# Designing a nanobody against a putative secreted protein from Sagittula

The target, a putative secreted protein from Sagittula (possibly a single domain of it): MRQAWILTLVIPALAACQPVPDARDPAPVCAAGQFAGLVGQPVAEAAVVPEPKRIIRPGDMITEDYRLDRTNVYLDAQDVITTLKCG

The starting nanobody, numbered sequentially along the chain, as the target is: QVQLQESGGGLVQSGGSLRLSCAASRNIGDFLLIGWYRQAPGNQRELVASIYRSGKTYYVDSVKGRFTISRDIAENTVYLQMNSLNPEDTAVYYCKGLILRSGRLKTYWGKGTQVTVSS

Computed backbone of the complex, before any changes:
Amino acid sequence: MRQAWILTLVIPALAACQPVPDARDPAPVCAAGQFAGLVGQPVAEAAVVPEPKRIIRPGDMITEDYRLDRTNVYLDAQDVITTLKCG
Amino acid sequence: QVQLQESGGGLVQSGGSLRLSCAASRNIGDFLLIGWYRQAPGNQRELVASIYRSGKTYYVDSVKGRFTISRDIAENTVYLQMNSLNPEDTAVYYCKGLILRSGRLKTYWGKGTQVTVSS
Repeated sequence: MRQAWILTLVIPALAACQPVPDARDPAPVCAAGQFAGLVGQPVAEAAVVPEPKRIIRPGDMITEDYRLDRTNVYLDAQDVITTLKCG
Repeated sequence: QVQLQESGGGLVQSGGSLRLSCAASRNIGDFLLIGWYRQAPGNQRELVASIYRSGKTYYVDSVKGRFTISRDIAENTVYLQMNSLNPEDTAVYYCKGLILRSGRLKTYWGKGTQVTVSS
């Protein structure tokens, strides 16, 4: 008869810091943070950003409505991605 | 751990064809985008063609109709078929992959393969 060592594996489920889901809109917040690595890349790579999104060029007129789930992808005059912001 | 390896470069005469391969060390379906870039001496690295996870493709105007990007998911490989080559296509060609890991977009590059088009 082998003596079994009882490992007390009561590792509490770590309260991993996860973003708190929005109770009114279960869709995640916009993709600006996740896709920040696109800064400096050509506009063709913006296709990987999930909808809703909009591509904003210098001088574009954009609506002033703020949408938490929309990713705004800003370009310079050479169609290079300069910043991503929610709105 | 993610690796991209290009092959198929070489010397070819003007009007000729080459097929480049980009072999990935993981399932190419995990990439949001795999693309080809090129850099001629003294120039910035520039986009040539991309294939997205959906299978949709993109080409810059200078290669449309001459180059075709494709993939073989079973072989974990992306191809660039280059037809009607001219000396202006001479460059080091790089494979680039975009993958979302741990909630952040990550970029991976291959080491490049030389393409030389003689006049």

Every structure and binding effect described here is a computational prediction, not a measurement.

1. The incumbent, meaning the best design so far, is at first the starting nanobody. Its CDR1 residue L32 rests on target F35 and V48, its L33 on E45 and V48, and its CDR3 residue L98 on V48. Does L32→R + L33→T + L98→K make it a weaker binder? Yes, it is predicted to be far weaker, and the replacements are dropped. The variant has no reliable docking position. Surrounding the target's nonpolar V48 with charged and polar groups probably spoils hydrophobic packing, though no single replacement can be blamed.

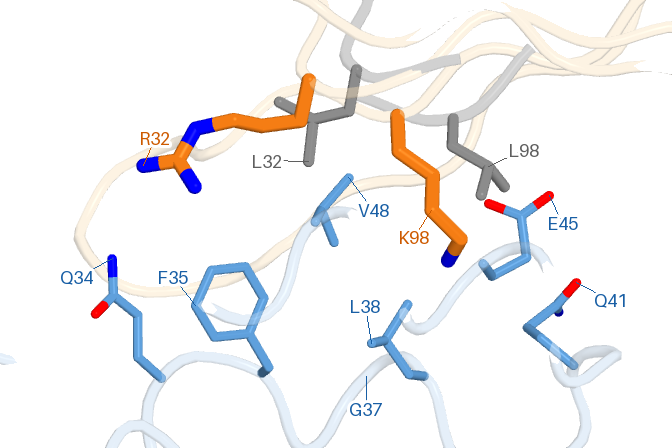
L32→R and L98→K near target F35, E45 and V48, with old side chains in gray, new ones in orange and target residues in blue. The close-ups each come from a single predicted structure, whose polar contacts are dashed; only those that persist from model to model count as bonds in the text.

2. In CDR3, L98 lies against target V48 and G103 grazes Q34, while L105 forms a backbone-to-backbone hydrogen bond with Q34 and leans on F35 and L38. Is L98→I + G103→E + L105→F an improvement or a regression? A large predicted regression, so the incumbent stays. No convincing complex emerges. Positions 98 and 105 remain hydrophobic, so shape may matter, but the new charge at 103 could also contribute.

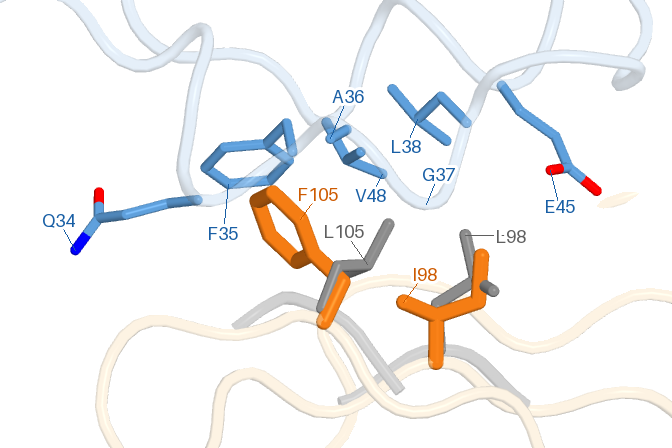
L98→I and L105→F, overlaid on the incumbent's pose, near target F35, L38 and V48.

3. The binder's L32 and L105 both touch target F35, while its R104 only brushes Q34. Would L32→A + R104→F + L105→A outcompete the incumbent? No, it is expected to lose by a wide margin. Its placement on the target is uncertain. Alanine is much shorter than leucine, so the likely cost is lost cover over F35, though the phenylalanine's effect cannot be separated out.

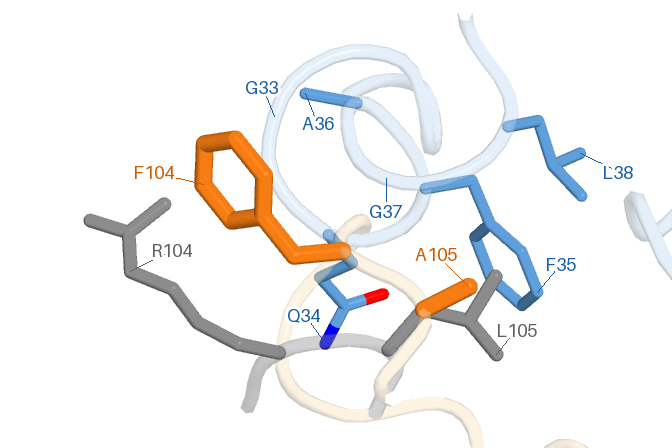
R104→F and L105→A, overlaid on the incumbent's pose, beside target Q34, F35 and L38.

4. In CDR2, Y52 hydrogen-bonds to the backbone of target A44 and sits against A47 and V48, while CDR3's L100 and L105 meet F35. Does Y52→S + L100→M + L105→Y hurt binding? Yes, predicted binding suffers badly, and the incumbent stands. The bound arrangement cannot be modelled with confidence. Losing the ring at 52 and adding one at 105 may disturb the fit against both target helices at the site.

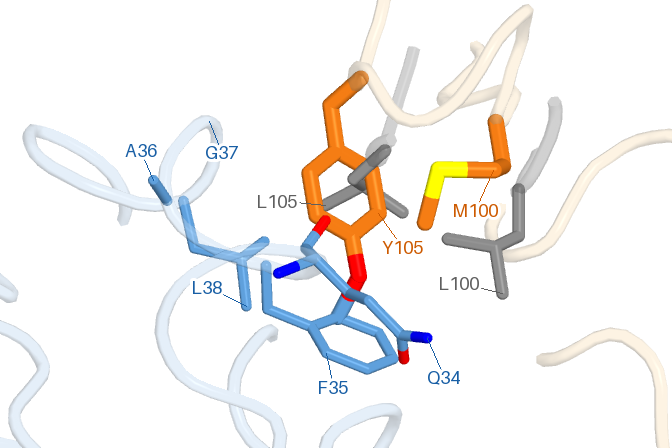
L100→M and L105→Y near target Q34, F35 and L38.

5. The binder's L32 covers target F35 and V48, its G103 skims Q34, and its L105 lies along Q34, F35 and L38. Is the interaction likely to be reinforced by L32→M + G103→L + L105→W? No, it is predicted to be severely undermined, and the variant is set aside. It finds no dependable pose. All the new side chains are hydrophobic, which suggests that greasiness alone is not enough here.

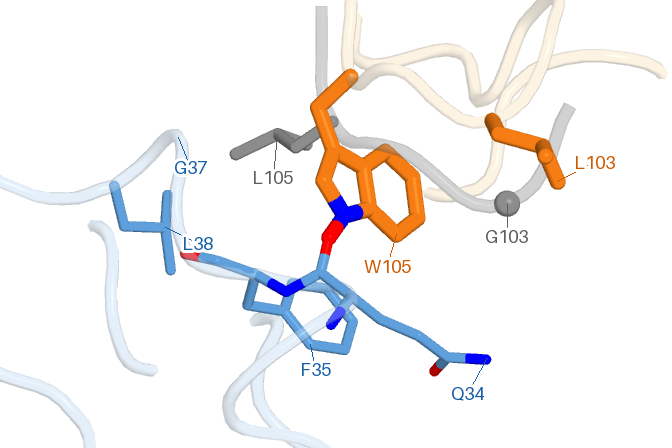
G103→L and L105→W beside target Q34, F35 and L38.

6. The binder's L105 bonds to the backbone of target Q34 and nestles against F35 and L38. Does L105→M alone make for a weaker binder? Yes, the prediction is plainly weaker, so leucine stays. Methionine keeps those contacts and also reaches target G37, so the contacts do not explain the loss. Its flexible, unbranched chain may fill the space less snugly.

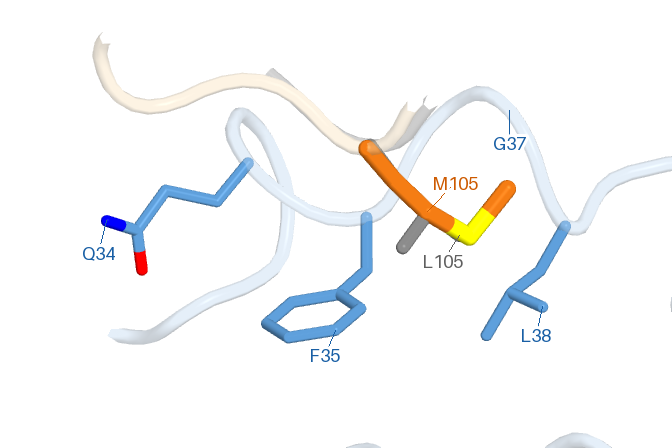
L105→M with target Q34, F35, G37 and L38.

7. The binder's L32 spans target F35 and V48, which lie in separate helices. Is L32→V an improvement or a regression? A steep regression in predicted binding, and it is discarded. This replacement alone leaves the docking uncertain. Valine is nonpolar too, but it is shorter and branches next to the backbone, so it may be unable to bridge the same gap.

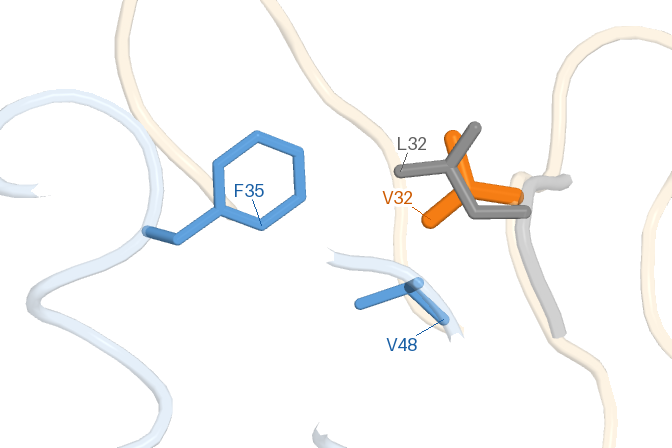
L32→V near target F35 and V48.

8. With the binder's L32 still against target F35 and V48, would L32→Y outcompete the incumbent? No, it is predicted to fall far behind, and leucine is retained. Again no trustworthy complex forms. Since both a smaller and a larger side chain fare badly, the position seems to need leucine's particular size and shape.

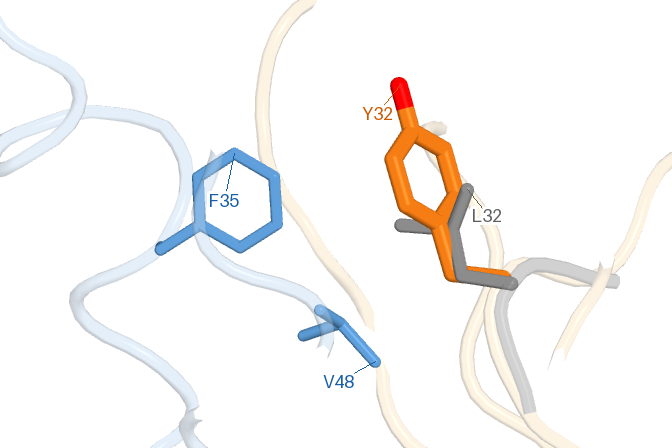
L32→Y near target F35 and V48.

9. The binder's Y52 touches target A44, A47 and V48, its CDR2 neighbor Y58 rests on A44, and its L98 meets V48. Does Y52→F + Y58→S + L98→N hurt binding? Yes, heavily in the prediction, so the incumbent is unchanged. The variant has no well-defined pose. Serine and asparagine put small polar groups where larger side chains covered nonpolar surface, a plausible cause, but the individual effects are unresolved.

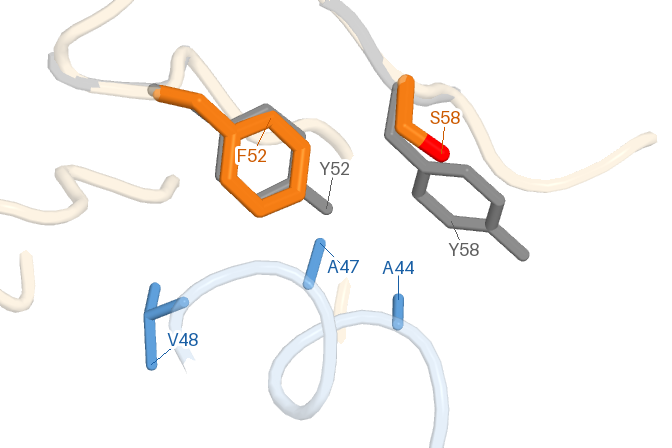
Y52→F and Y58→S, overlaid on the incumbent's pose, with target A44, A47 and V48.

10. The binder's G103 makes only glancing contact with target Q34. Is the interaction likely to be reinforced by G103→R? No, predicted binding is about the same, and glycine stays. Arginine also just grazes Q34. That so large a side chain makes so little difference suggests it points toward solvent.

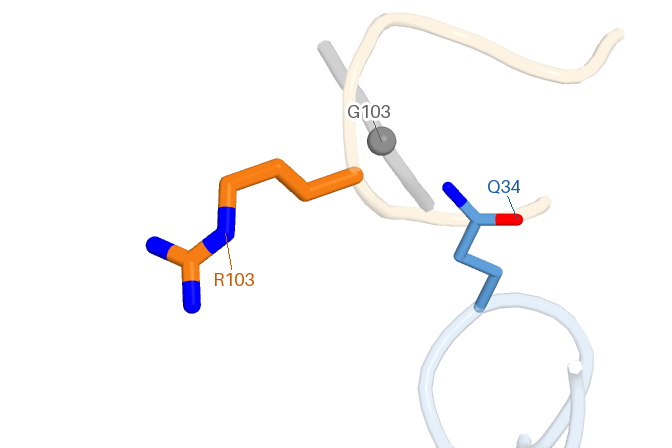
G103→R beside target Q34.

11. The binder's L33 lies on target E45 and V48, its Y58 on A44, and its G103 at the edge of Q34. Does L33→Q + Y58→I + G103→I give a weaker binder? Yes, much weaker by prediction, and it is not kept. No reliable bound structure appears. Because 103 tolerates arginine, suspicion falls on the altered packing at 33 and 58, although branched isoleucine might also strain the loop.

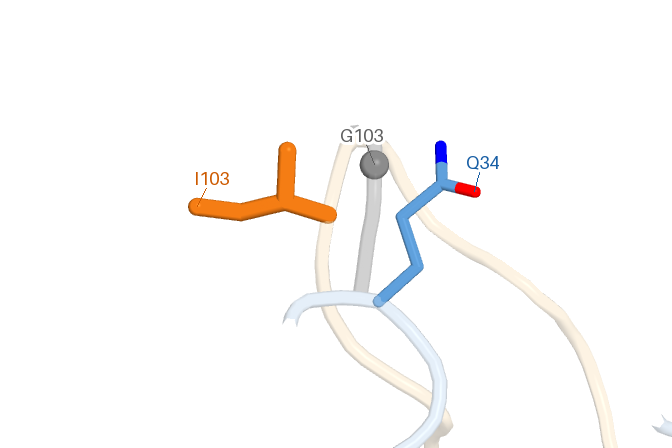
G103→I, overlaid on the incumbent's pose, beside target Q34.

12. The binder's Y52 meets target A44, A47 and V48, its G103 brushes Q34, and its L105 contacts Q34, F35 and L38. Is Y52→R + G103→T + L105→F an improvement or a regression? A major predicted regression, leaving the incumbent in place. The docking is again unclear. Arginine probably suits the nonpolar A47 and V48 poorly, and every variant with a ring at 105 has fared badly, though always alongside other replacements.

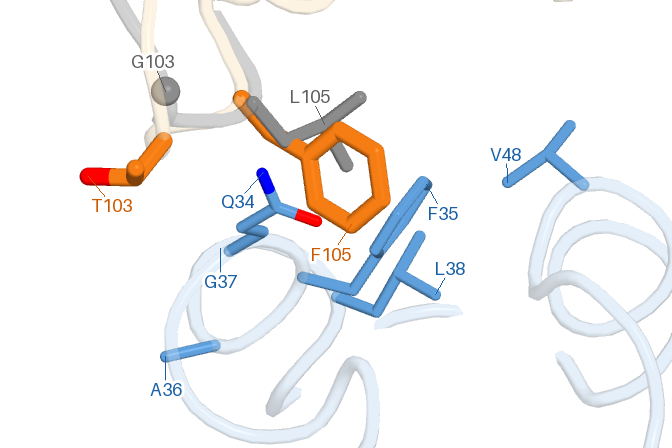
G103→T and L105→F, overlaid on the incumbent's pose, near target Q34, F35 and L38.

13. The binder's R104 has only a faint contact with target Q34. Would R104→S outcompete the incumbent? Plausibly not; they are predicted to be evenly matched, so the incumbent remains. Serine touches Q34 just as lightly. Neither arginine's length nor its charge appears to contribute much.

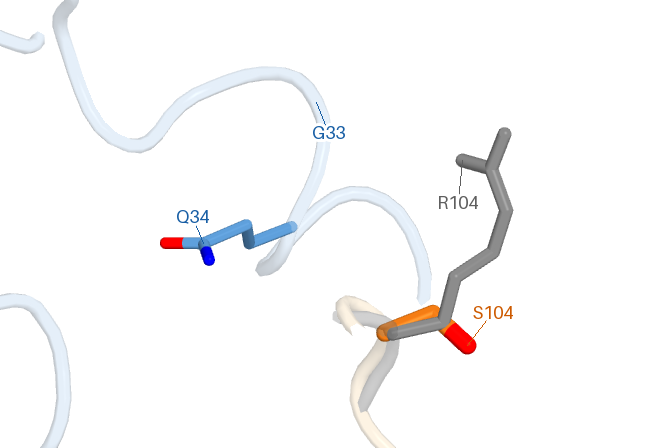
R104→S near target G33 and Q34.

14. The binder's Y52 hydrogen-bonds to the backbone of target A44 and covers A47 and V48. In CDR3, I99 has no lasting target contact and R104 skims Q34. Does Y52→F + I99→L + R104→I hurt binding? No, it is predicted to help, and this variant becomes the incumbent. F52 loses the hydrogen bond but keeps the ring against A47 and V48. L99 still makes no steady contact, I104 lightly touches target G33 and Q34, and the backbone of binder G103 gains a hydrogen bond to Q34. CDR3 may be seated better, but no one replacement can take the credit. The hydroxyl at 52 appears dispensable, so variant 9 more likely suffered from its other replacements.

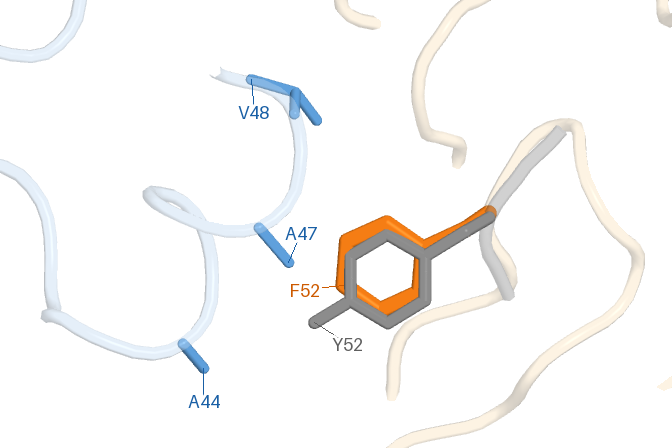
Y52→F with target A44, A47 and V48.

15. In the new incumbent, L32 sits on target F35 and V48, Y58 rests on A44, and the G103 backbone bonds to Q34. Is the interaction likely to be reinforced by L32→F + Y58→Q + G103→L? No, it is expected to be greatly undermined, and the replacements are dropped. The variant cannot be placed with confidence. A ring at 32 may be too bulky, as variant 8 suggests, though the other replacements could add to the damage.

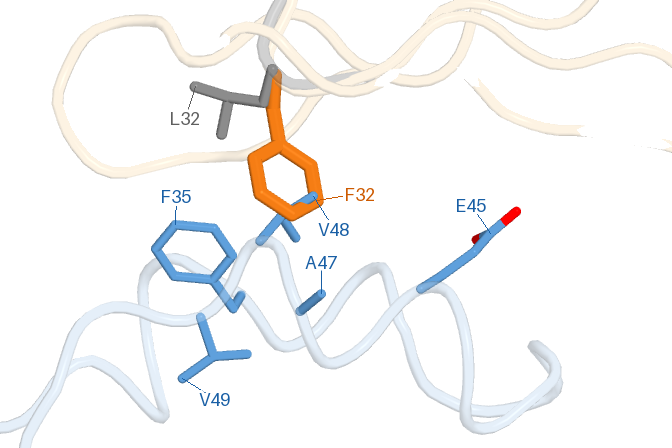
L32→F, overlaid on the incumbent's pose, near target F35 and V48.

16. The binder's T107, in CDR3, only grazes target G37. Does T107→I make the incumbent a weaker binder? Not weaker; it is predicted to be stronger, and the replacement is kept. I107 lies against Q41, in the loop between the target's helices, and binder L98 now reaches E45 as well. Isoleucine keeps threonine's branching but trades the hydroxyl for more hydrocarbon, which probably lets it nestle along the nonpolar stem of the glutamine.

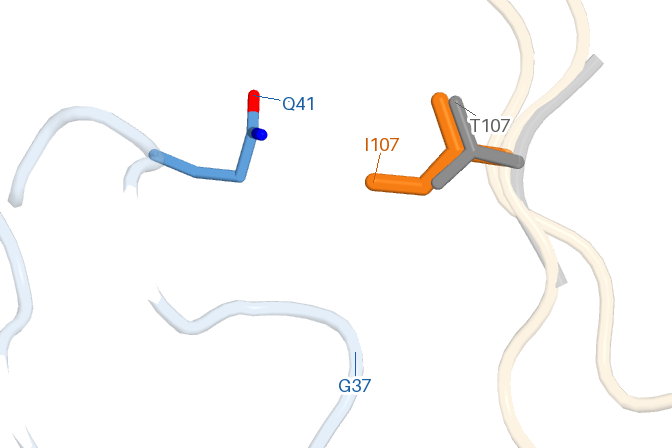
T107→I beside target G37 and Q41.

The best design overall is variant 16, which carries Y52→F + I99→L + R104→I + T107→I. It has a confidently modelled interface and is predicted to bind far better than the starting nanobody.

Its sequence: QVQLQESGGGLVQSGGSLRLSCAASRNIGDFLLIGWYRQAPGNQRELVASIFRSGKTYYVDSVKGRFTISRDIAENTVYLQMNSLNPEDTAVYYCKGLLLRSGILKIYWGKGTQVTVSS

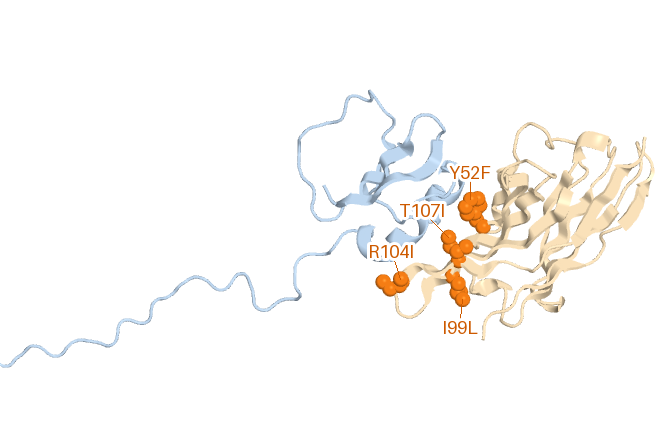
The whole final complex, with the target in pale blue, the binder in pale orange and the side chains that differ from the start as orange spheres.

For this target, the predictions favor closely fitted nonpolar side chains over F35, L38, A47 and V48. The binder's L32 and L105 have the firmest support, since replacing either alone lowers predicted binding. Its L33, L98 and L100 complete the leucine cluster, and its F52 and Y58 lay aromatic rings on the helix running from target A44 to V48. These positions are changed only in combination, so their individual needs are less certain. At binder position 107, isoleucine is favored over threonine against target Q41.

Polar contacts accompany this packing. The backbones of binder G103 and L105 hydrogen-bond to target Q34, binder Y37 hydrogen-bonds to E45, and binder K96 hydrogen-bonds to Q41 and forms a salt bridge with E45. Binder Y37 and K96, like L47 against target P42, are never varied, so keeping them is simply the cautious choice.

The predictions leave some freedom in the side chains at binder positions 103 and 104. They argue against shrinking or enlarging L32, against methionine and probably rings at 105, and, more tentatively, against polar or charged groups in place of the leucines and rings that cover the target's helices.